Target, a conserved domain protein from Bacteroidales: MNNYNKNQELIRKYIRELIDDGLKQMKDYNLSEELYGIWLKYSQQVLEITTKDYNPAILLNYLSVVMSINPQLKPFQKIGICLDYLIGVLRII

Starting minibinder, 64 residues: NIDEQIDELFEQIFDVMDKPWEVGVEAEKEGEMTDDLWSQWDELKKELKALFRETKALIEERAQ

Here is the predicted structure of the unmutated complex.
């Protein structure tokens, strides 16, 4: 396995772990904005580390999705929107 | 160079991105999105849209 393939598997692993954590938190209909924000900041850091050098459009488009989330939604709904994007990232990396 | 410009723009975006989350936390404390919080949200979106547009243009330019 060459270094490119090892890097892609590691990237997928980190993004999958982020998604799994988000799915766990999303089950709480009463998730606080504070807990959502902590996960959100973590998600941005994971994508920066894993995708910015590889394909910065992936990171930029994620941040655009986040910025466009209706602020009146409940936090568990906001995580769901973020997860839809992140699951899509797994399909294209 | 273009890579440095892209990196700087992402840094600017990240500096601003904490503020939308803070609006959400404050809205939860207030129990609603107040007019003041909507105003803050709109200003943040305007700032971020400008940064996103500039960053996207540089990414596309580099890809050519």
């Amino acid at each position: 396995m060459n270094n490119y393939n090892k890097n892609q598997e590691l990237i997928r692993k980190y993004i999958r772990e982020l998604i799994d954590d988000g799915l766990k938190q999303m089950k709480d209909y009463n998730l606080s904005e504070e807990l959502y924000g902590i996960w959100l900041k973590y998600s941005q850091q994971v994508l920066e580390i894993t995708t910015k050098d590889y394909n910065p459009a992936i990171l930029l488009n994620y941040l655009s999705v986040v910025m466009s989330i209706n602020p009146q939604l409940k936090p568990f709904q906001k995580i769901g929107i973020c997860l839809d994007y992140l699951i899509g990232v797994l399909r294209i990396i | 160079n273009i890579d440095e410009q892209i990196d700087e723009l992402f840094e600017q975006i990240f500096d601003v991105m904490d503020k939308p989350w803070e609006v959400g936390v404050e809205a939860e404390k207030e129990g609603e999105m107040t007019d003041d919080l909507w105003s803050q949200w709109d200003e943040l979106k305007k700032e971020l849209k400008a940064l996103f547009r500039e960053t996207k243009a540089l990414i596309e330019e580099r890809a050519q």

The site is mostly helical. Target P56, L59, L60, L63, V66 and M67 form a hydrophobic patch, bordered by charged K41, E48 and K52. The site also takes in the target's stretch from L31 to L40, its loop residues P71 and Q72, and its K78. The binder faces this surface with two helices and their connecting loop.

Every structure and binding outcome here is computed, not measured. Each design mutates the template, meaning the best binder so far, which is initially the starting sequence.

## Design 1

Problem: Binder F52, on the second helix, rests against target L60, L63, S64 and M67. True or false: F to Y at position 52 is predicted to favor binding.

Solution: False; it is predicted to disfavor binding strongly. Tyrosine hydrogen bonds to target N61 but leaves L63 and M67. Accommodating the hydroxyl probably draws the ring out of its hydrophobic seat.

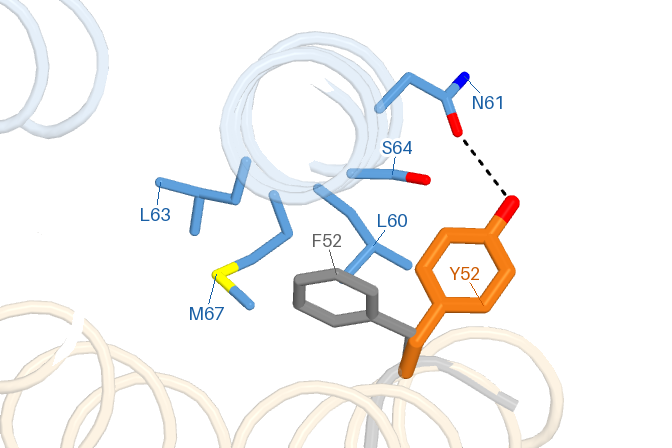
F to Y at position 52, with the old side chain gray, the new one orange, and target L60, N61, L63, S64 and M67 blue. Only one of the repeated predictions is pictured each time, with dashes for its possible hydrogen bonds; the description keeps to bonds found in a majority of the models.

## Design 2

Problem: Binder I59 touches target P56 and L60, while binder R62 grazes P56. Is I to M at position 59, with R to I at position 62, likely to harm binding?

Solution: Yes, harm is predicted. Methionine keeps both contacts and adds target A57, while the new isoleucine has no steady partner. These contacts do not explain the decline.

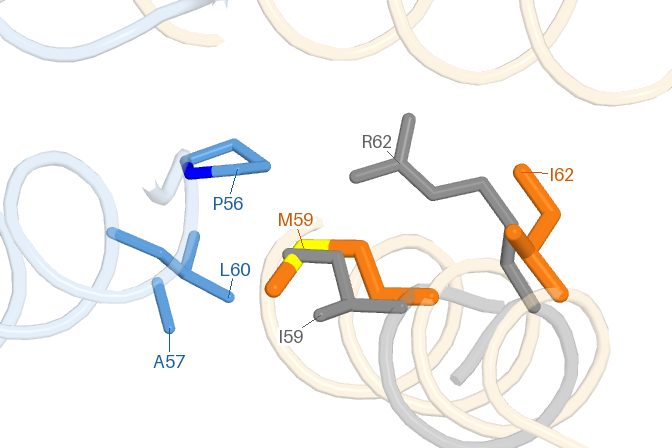
I to M at position 59 and R to I at position 62, with target P56, A57 and L60.

## Design 3

Problem: Binder R62 only brushes target P56. Does the design with R to D at position 62 lose predicted affinity?

Solution: No, predicted affinity is about the same. Aspartate makes no lasting contact, and tolerance of a reversed charge suggests that this position contributes little. The template stays unchanged.

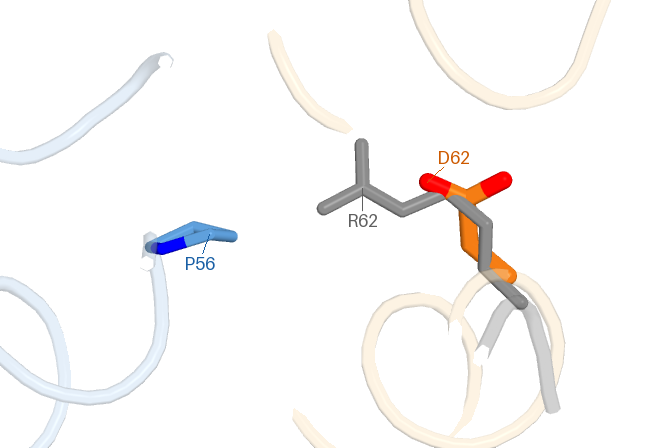
R to D at position 62, with target P56.

## Design 4

Problem: Binder E28 lies against target S32 and E33, hydrogen bonding to the E33 backbone, and binder I59 meets target P56 and L60. Identify the impact of E to I at position 28 with I to V at position 59.

Solution: Predicted binding strength falls sharply. No reliable bound arrangement emerges, so the new contacts are unknown. Isoleucine's side chain cannot hydrogen bond, which may matter, but neither mutation is isolated.

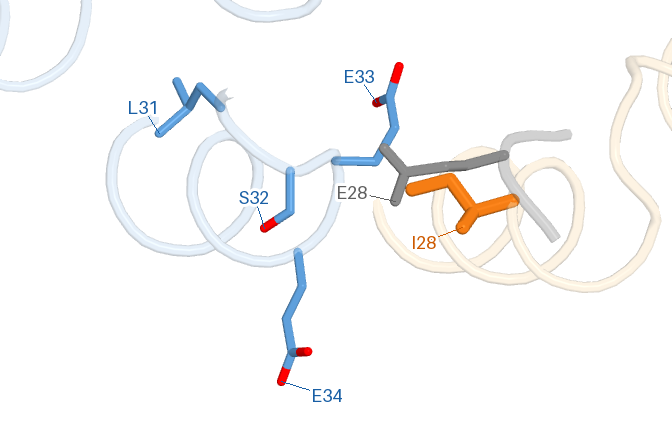
E to I at position 28, with target L31, S32, E33 and E34.

## Design 5

Problem: Binder D36 has no steady partner, whereas F52 contacts target L60, L63, S64 and M67. Is D to E at position 36, with F to Y at position 52, bad news for binding?

Solution: Yes, very bad news for predicted binding. Position 36 stays out of contact, and tyrosine again bonds to target N61 and loses L63. Design 1 suggests that the tyrosine is enough to explain the drop.

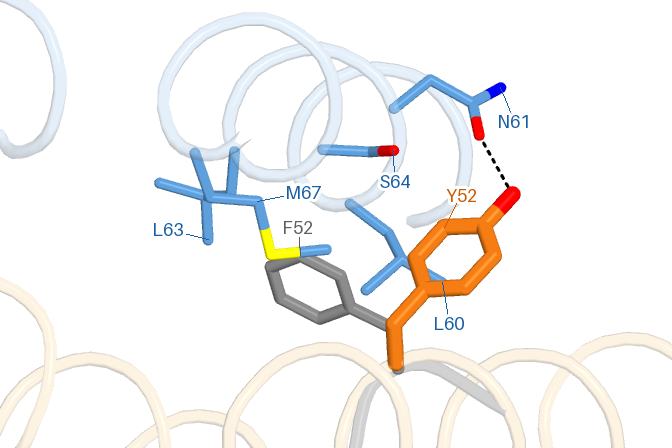
F to Y at position 52, with target L60, N61, L63, S64 and M67.

## Design 6

Problem: Binder W38 covers target P71 and Q72, and binder I59 touches target P56 and L60. True or false: W to L at position 38, with I to L at position 59, is expected to favor binding.

Solution: False; modelled binding is far weaker. Binder L38 hardly reaches the target loop, and position 59 retains only target P56. Binder F10 and F14 also lose target L63. Thinner packing at both ends of the second helix is a plausible cause.

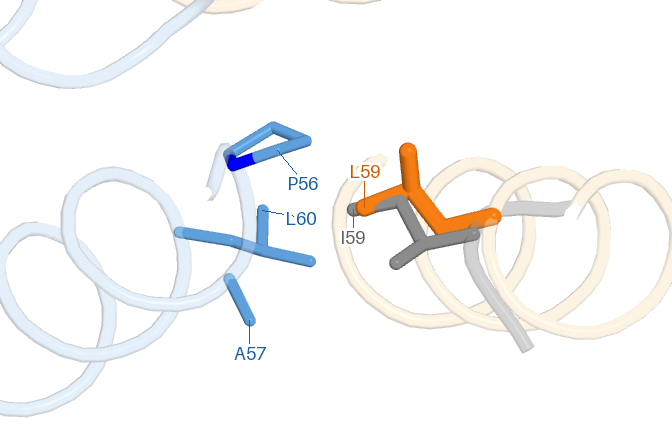
I to L at position 59, with target P56, A57 and L60.

## Design 7

Problem: Binder W21, on the first helix, hydrogen bonds to the backbone of target E33 and leans on E34 and G37. Is W to L at position 21 likely to be harmful?

Solution: No, it is predicted to be beneficial, and this design becomes the template. Leucine gives up the hydrogen bond and settles against target Y36, G37, L40 and K41. The smaller side chain seems to fit better over the shallow surface that glycine leaves on the target helix.

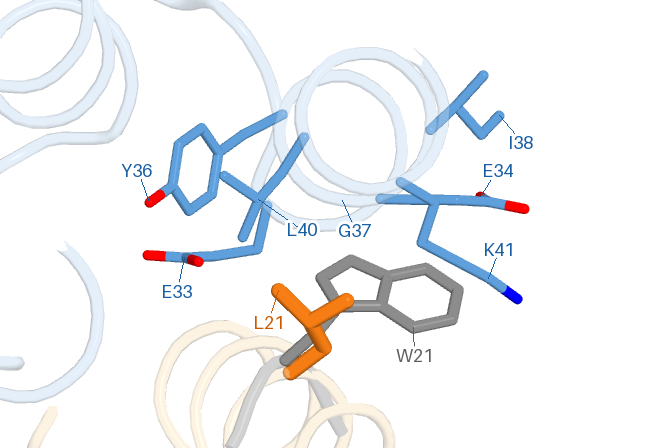
W to L at position 21, with target E33, E34, Y36, G37, L40 and K41.

## Design 8

Problem: Binder N1 has no stable contact with the target. Does N to S at position 1 cost affinity?

Solution: No, computed affinity is essentially preserved. Serine finds no partner either, so this terminus probably lies outside the interface. The mutation is not carried forward.

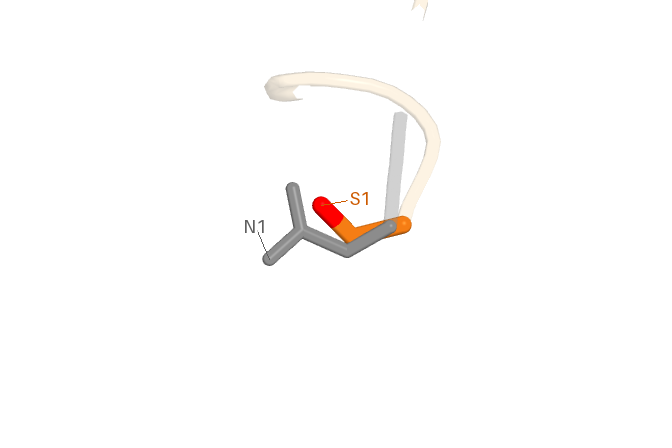
N to S at position 1, with no target residue near enough to draw.

## Design 9

Problem: Binder F14 contacts target Q44, E48, L59 and L63, and binder F52 contacts target L60, L63, S64 and M67. Identify the impact of F to Y at position 14 with F to S at position 52.

Solution: Predicted binding strength decreases greatly. Tyrosine hydrogen bonds to target E48 and keeps L59, while serine merely skims L60. Both positions lose target L63, as does binder F10. The likely cost is an uncovered hydrophobic patch, though each mutation's share is unknown.

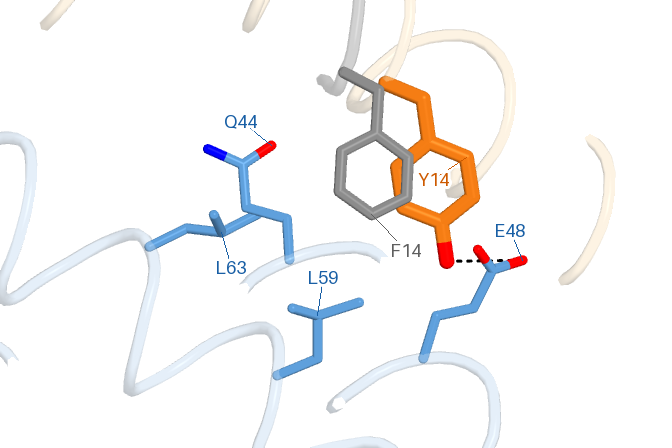
F to Y at position 14, with target Q44, E48, L59 and L63.

## Design 10

Problem: Binder E28 meets target S32 and E33, bonding to the latter's backbone, and binder R62 grazes target P56. Is E to R at position 28, with R to T at position 62, bad news?

Solution: Yes, predicted binding weakens. Arginine forms a salt bridge with target E33 and bonds to the backbones of Q72 and L73, but it loses the original hydrogen bond and approaches positively charged target K78. Threonine has no steady contact. Repulsion may offset the new bonds.

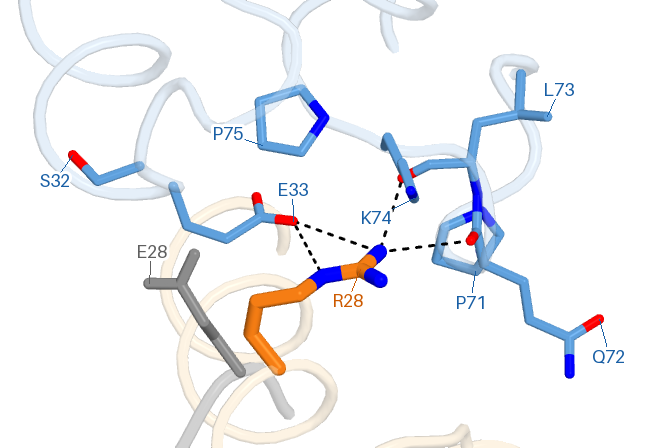
E to R at position 28, with target S32, E33, Q72 and L73.

## Design 11

Problem: Binder F10, on the first helix, sits among target K52, P56, L59, L60 and L63. True or false: F to D at position 10 is predicted to favor binding.

Solution: False; predicted binding is much poorer, and the binder cannot be placed with confidence. A short, charged side chain presumably loses the ring's packing and is costly to bury among leucines.

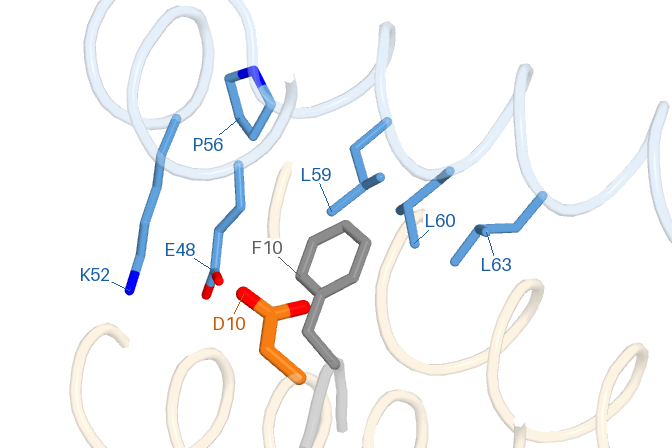
F to D at position 10, with target K52, P56, L59, L60 and L63.

## Design 12

Problem: Binder L48, on the second helix, touches target M67. Is L to M at position 48 likely to be harmful?

Solution: No, it is predicted to be neutral, and the template stands. Methionine keeps target M67, which gains binder M17 and P20 as neighbors while some other contacts lapse. One nonpolar side chain apparently substitutes for another.

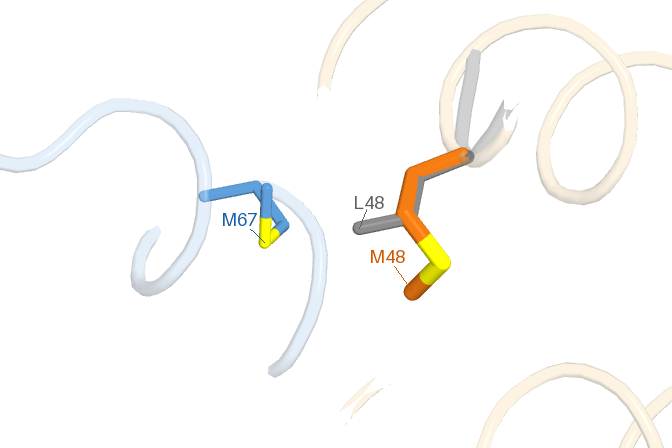
L to M at position 48, with target M67.

## Design 13

Problem: Binder G24, on the first helix, scarcely reaches target E33. Does the design with G to H at position 24 lose affinity?

Solution: Yes, predicted affinity drops. Histidine contacts target E33, P71 and K78, hydrogen bonding to K78, while binder L21 loses target Y36. The rigid ring may fit awkwardly, but the contacts offer no clear explanation.

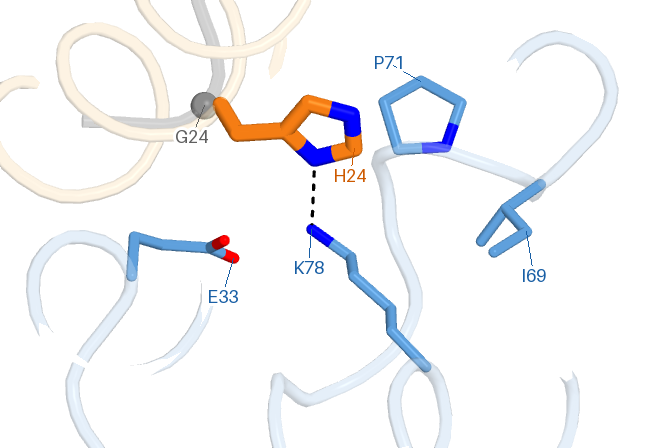
G to H at position 24, with target E33, I69, P71 and K78.

## Design 14

Problem: Binder D7 and D18 form salt bridges with target K52 and K41, respectively. Identify the impact of D to V at position 7 with D to L at position 18.

Solution: Computed binding strength decreases. Valine has no steady contact, leucine simply rests on target K41, and binder F10 loses target K52. Nonpolar groups probably cannot replace charge pairing at the rim, although the two bridges are not tested separately.

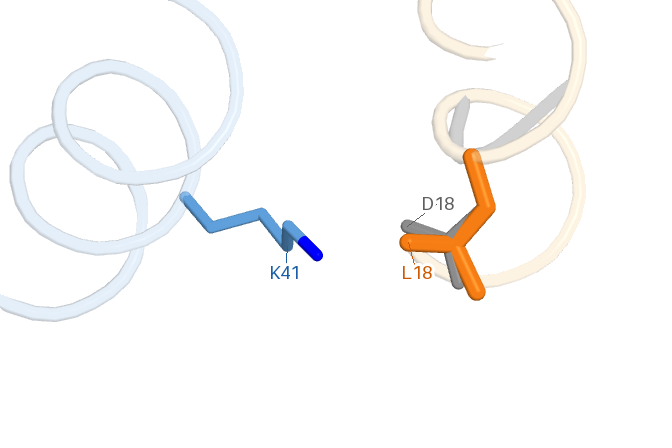
D to L at position 18, with target K41.

## Design 15

Problem: Binder L48 contacts only target M67. Is L to W at position 48 bad news for binding?

Solution: No, the prediction is neither good nor bad news, so the template keeps leucine. Tryptophan spans target L63, S64 and M67, but binder F10 and F14 lose L63. The larger ring seems to redistribute packing without improving it.

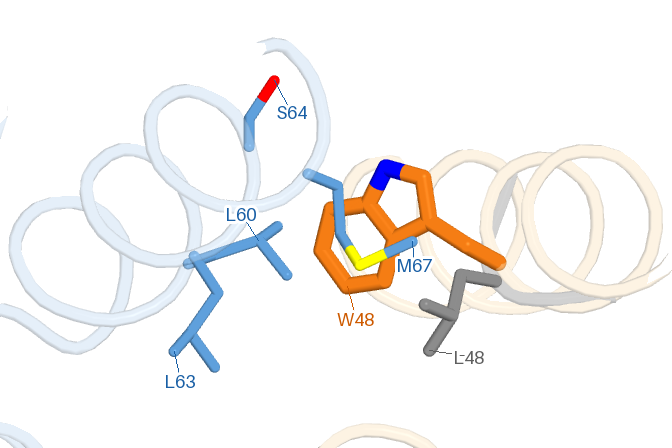
L to W at position 48, with target L60, L63, S64 and M67.

## Design 16

Problem: Binder F52 nestles against target L60, L63, S64 and M67. True or false: F to N at position 52 is expected to favor binding.

Solution: False; it is expected to disfavor binding. Asparagine hydrogen bonds to target S64 and the L60 backbone but misses L63 and M67. As with tyrosine, polar bonds apparently fail to repay lost hydrophobic contact.

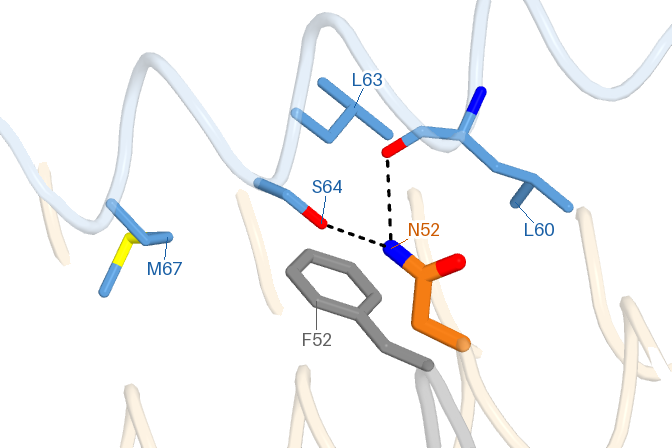
F to N at position 52, with target L60, L63, S64 and M67.

## Design 17

Problem: Binder E28 touches target S32 and E33 and bonds to the E33 backbone. Is E to R at position 28, on its own, likely to be harmful?

Solution: Yes, it is predicted to be harmful. Arginine repeats its contacts from Design 10, so a decline occurs without any change at position 62. The lost backbone bond and the like charge of nearby target K78 are plausible reasons.

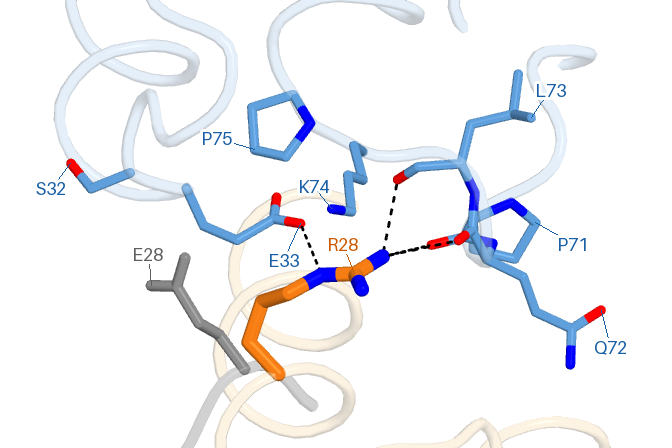
E to R at position 28, with target S32, E33, Q72 and L73.

## Design 18

Problem: Binder M33, in the connecting loop, lies on target P71 and Q72. Does M to N at position 33 cost affinity?

Solution: Yes, a great deal of predicted affinity is lost. Asparagine holds no steady contact, probably because it is too short and polar to cover the target's proline.

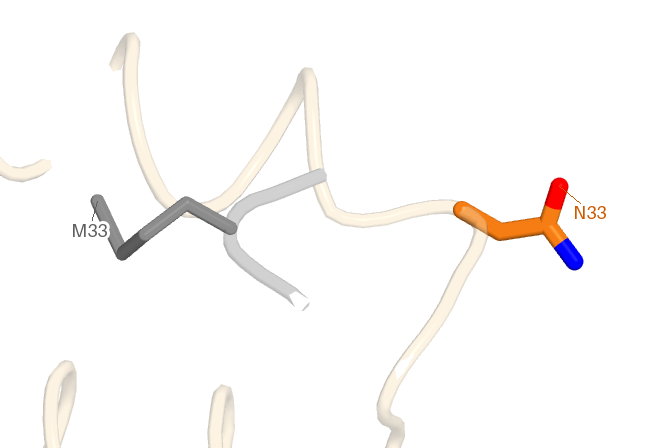
M to N at position 33, with the old binder overlaid on the new pose and no target residue drawn.

## Design 19

Problem: Binder G24 just brushes target E33, and binder M33 rests on target P71 and Q72. Identify the impact of G to Q at position 24 with M to W at position 33.

Solution: Predicted binding strength increases, and both mutations enter the template. Glutamine reaches target E33 and P71 and hydrogen bonds to K78, while tryptophan keeps P71 and Q72. A broad ring may suit the proline, and flexible glutamine may fit more easily than histidine, which also bonds to K78. Neither mutation can be credited alone.

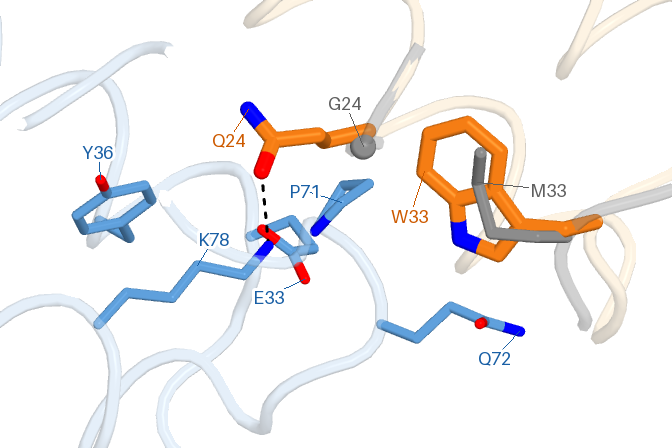
G to Q at position 24 and M to W at position 33, with target E33, Y36, P71, Q72 and K78.

## What the target wants

The best design carries W to L at position 21, G to Q at position 24 and M to W at position 33. Its interface is modelled with confidence, and it is predicted to bind better than the starting binder.

Final sequence: NIDEQIDELFEQIFDVMDKPLEVQVEAEKEGEWTDDLWSQWDELKKELKALFRETKALIEERAQ

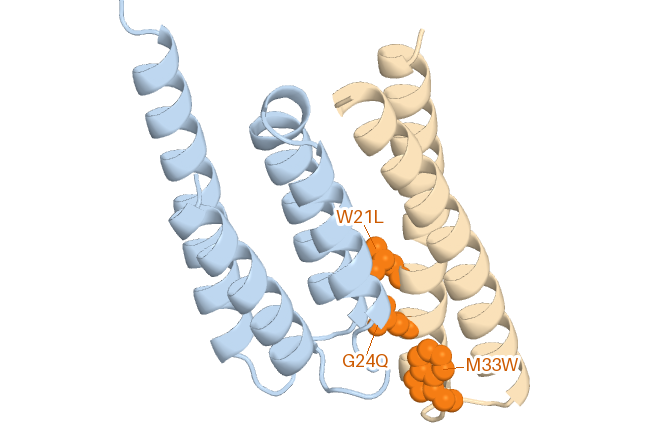
The whole final complex, with the target pale blue, the binder pale orange, and side chains that differ from the start as orange spheres.

The predictions favor a hydrophobic center, with binder F10, F14 and F52 over target L59, L60, L63 and M67. The evidence is firmest at positions 10 and 52, where single mutations weaken predicted binding. Binder I59 and W38 also appear worth keeping, although they are changed only in pairs of mutations.

Beyond that patch, the predictions favor leucine over tryptophan at binder position 21, against target G37 and L40. At target P71 and Q72 they favor a large, mostly nonpolar side chain at position 33, with the best result from tryptophan combined with glutamine at position 24. Acidic residues suit the edges: binder E28 at the backbone of target E33, and binder D7 and D18, judged together, near the target's lysines. Of those two salt bridges, only the one from D18 to target K41 persists in the final model.

Binder position 48 accepts methionine or tryptophan without gain, and positions 1 and 62 tolerate the single mutations tried. The predictions argue against polar replacements at positions 10 and 52, asparagine at 33, arginine at 28, and histidine at 24. Above all, they disfavor giving up hydrophobic coverage of the central patch in exchange for a new hydrogen bond.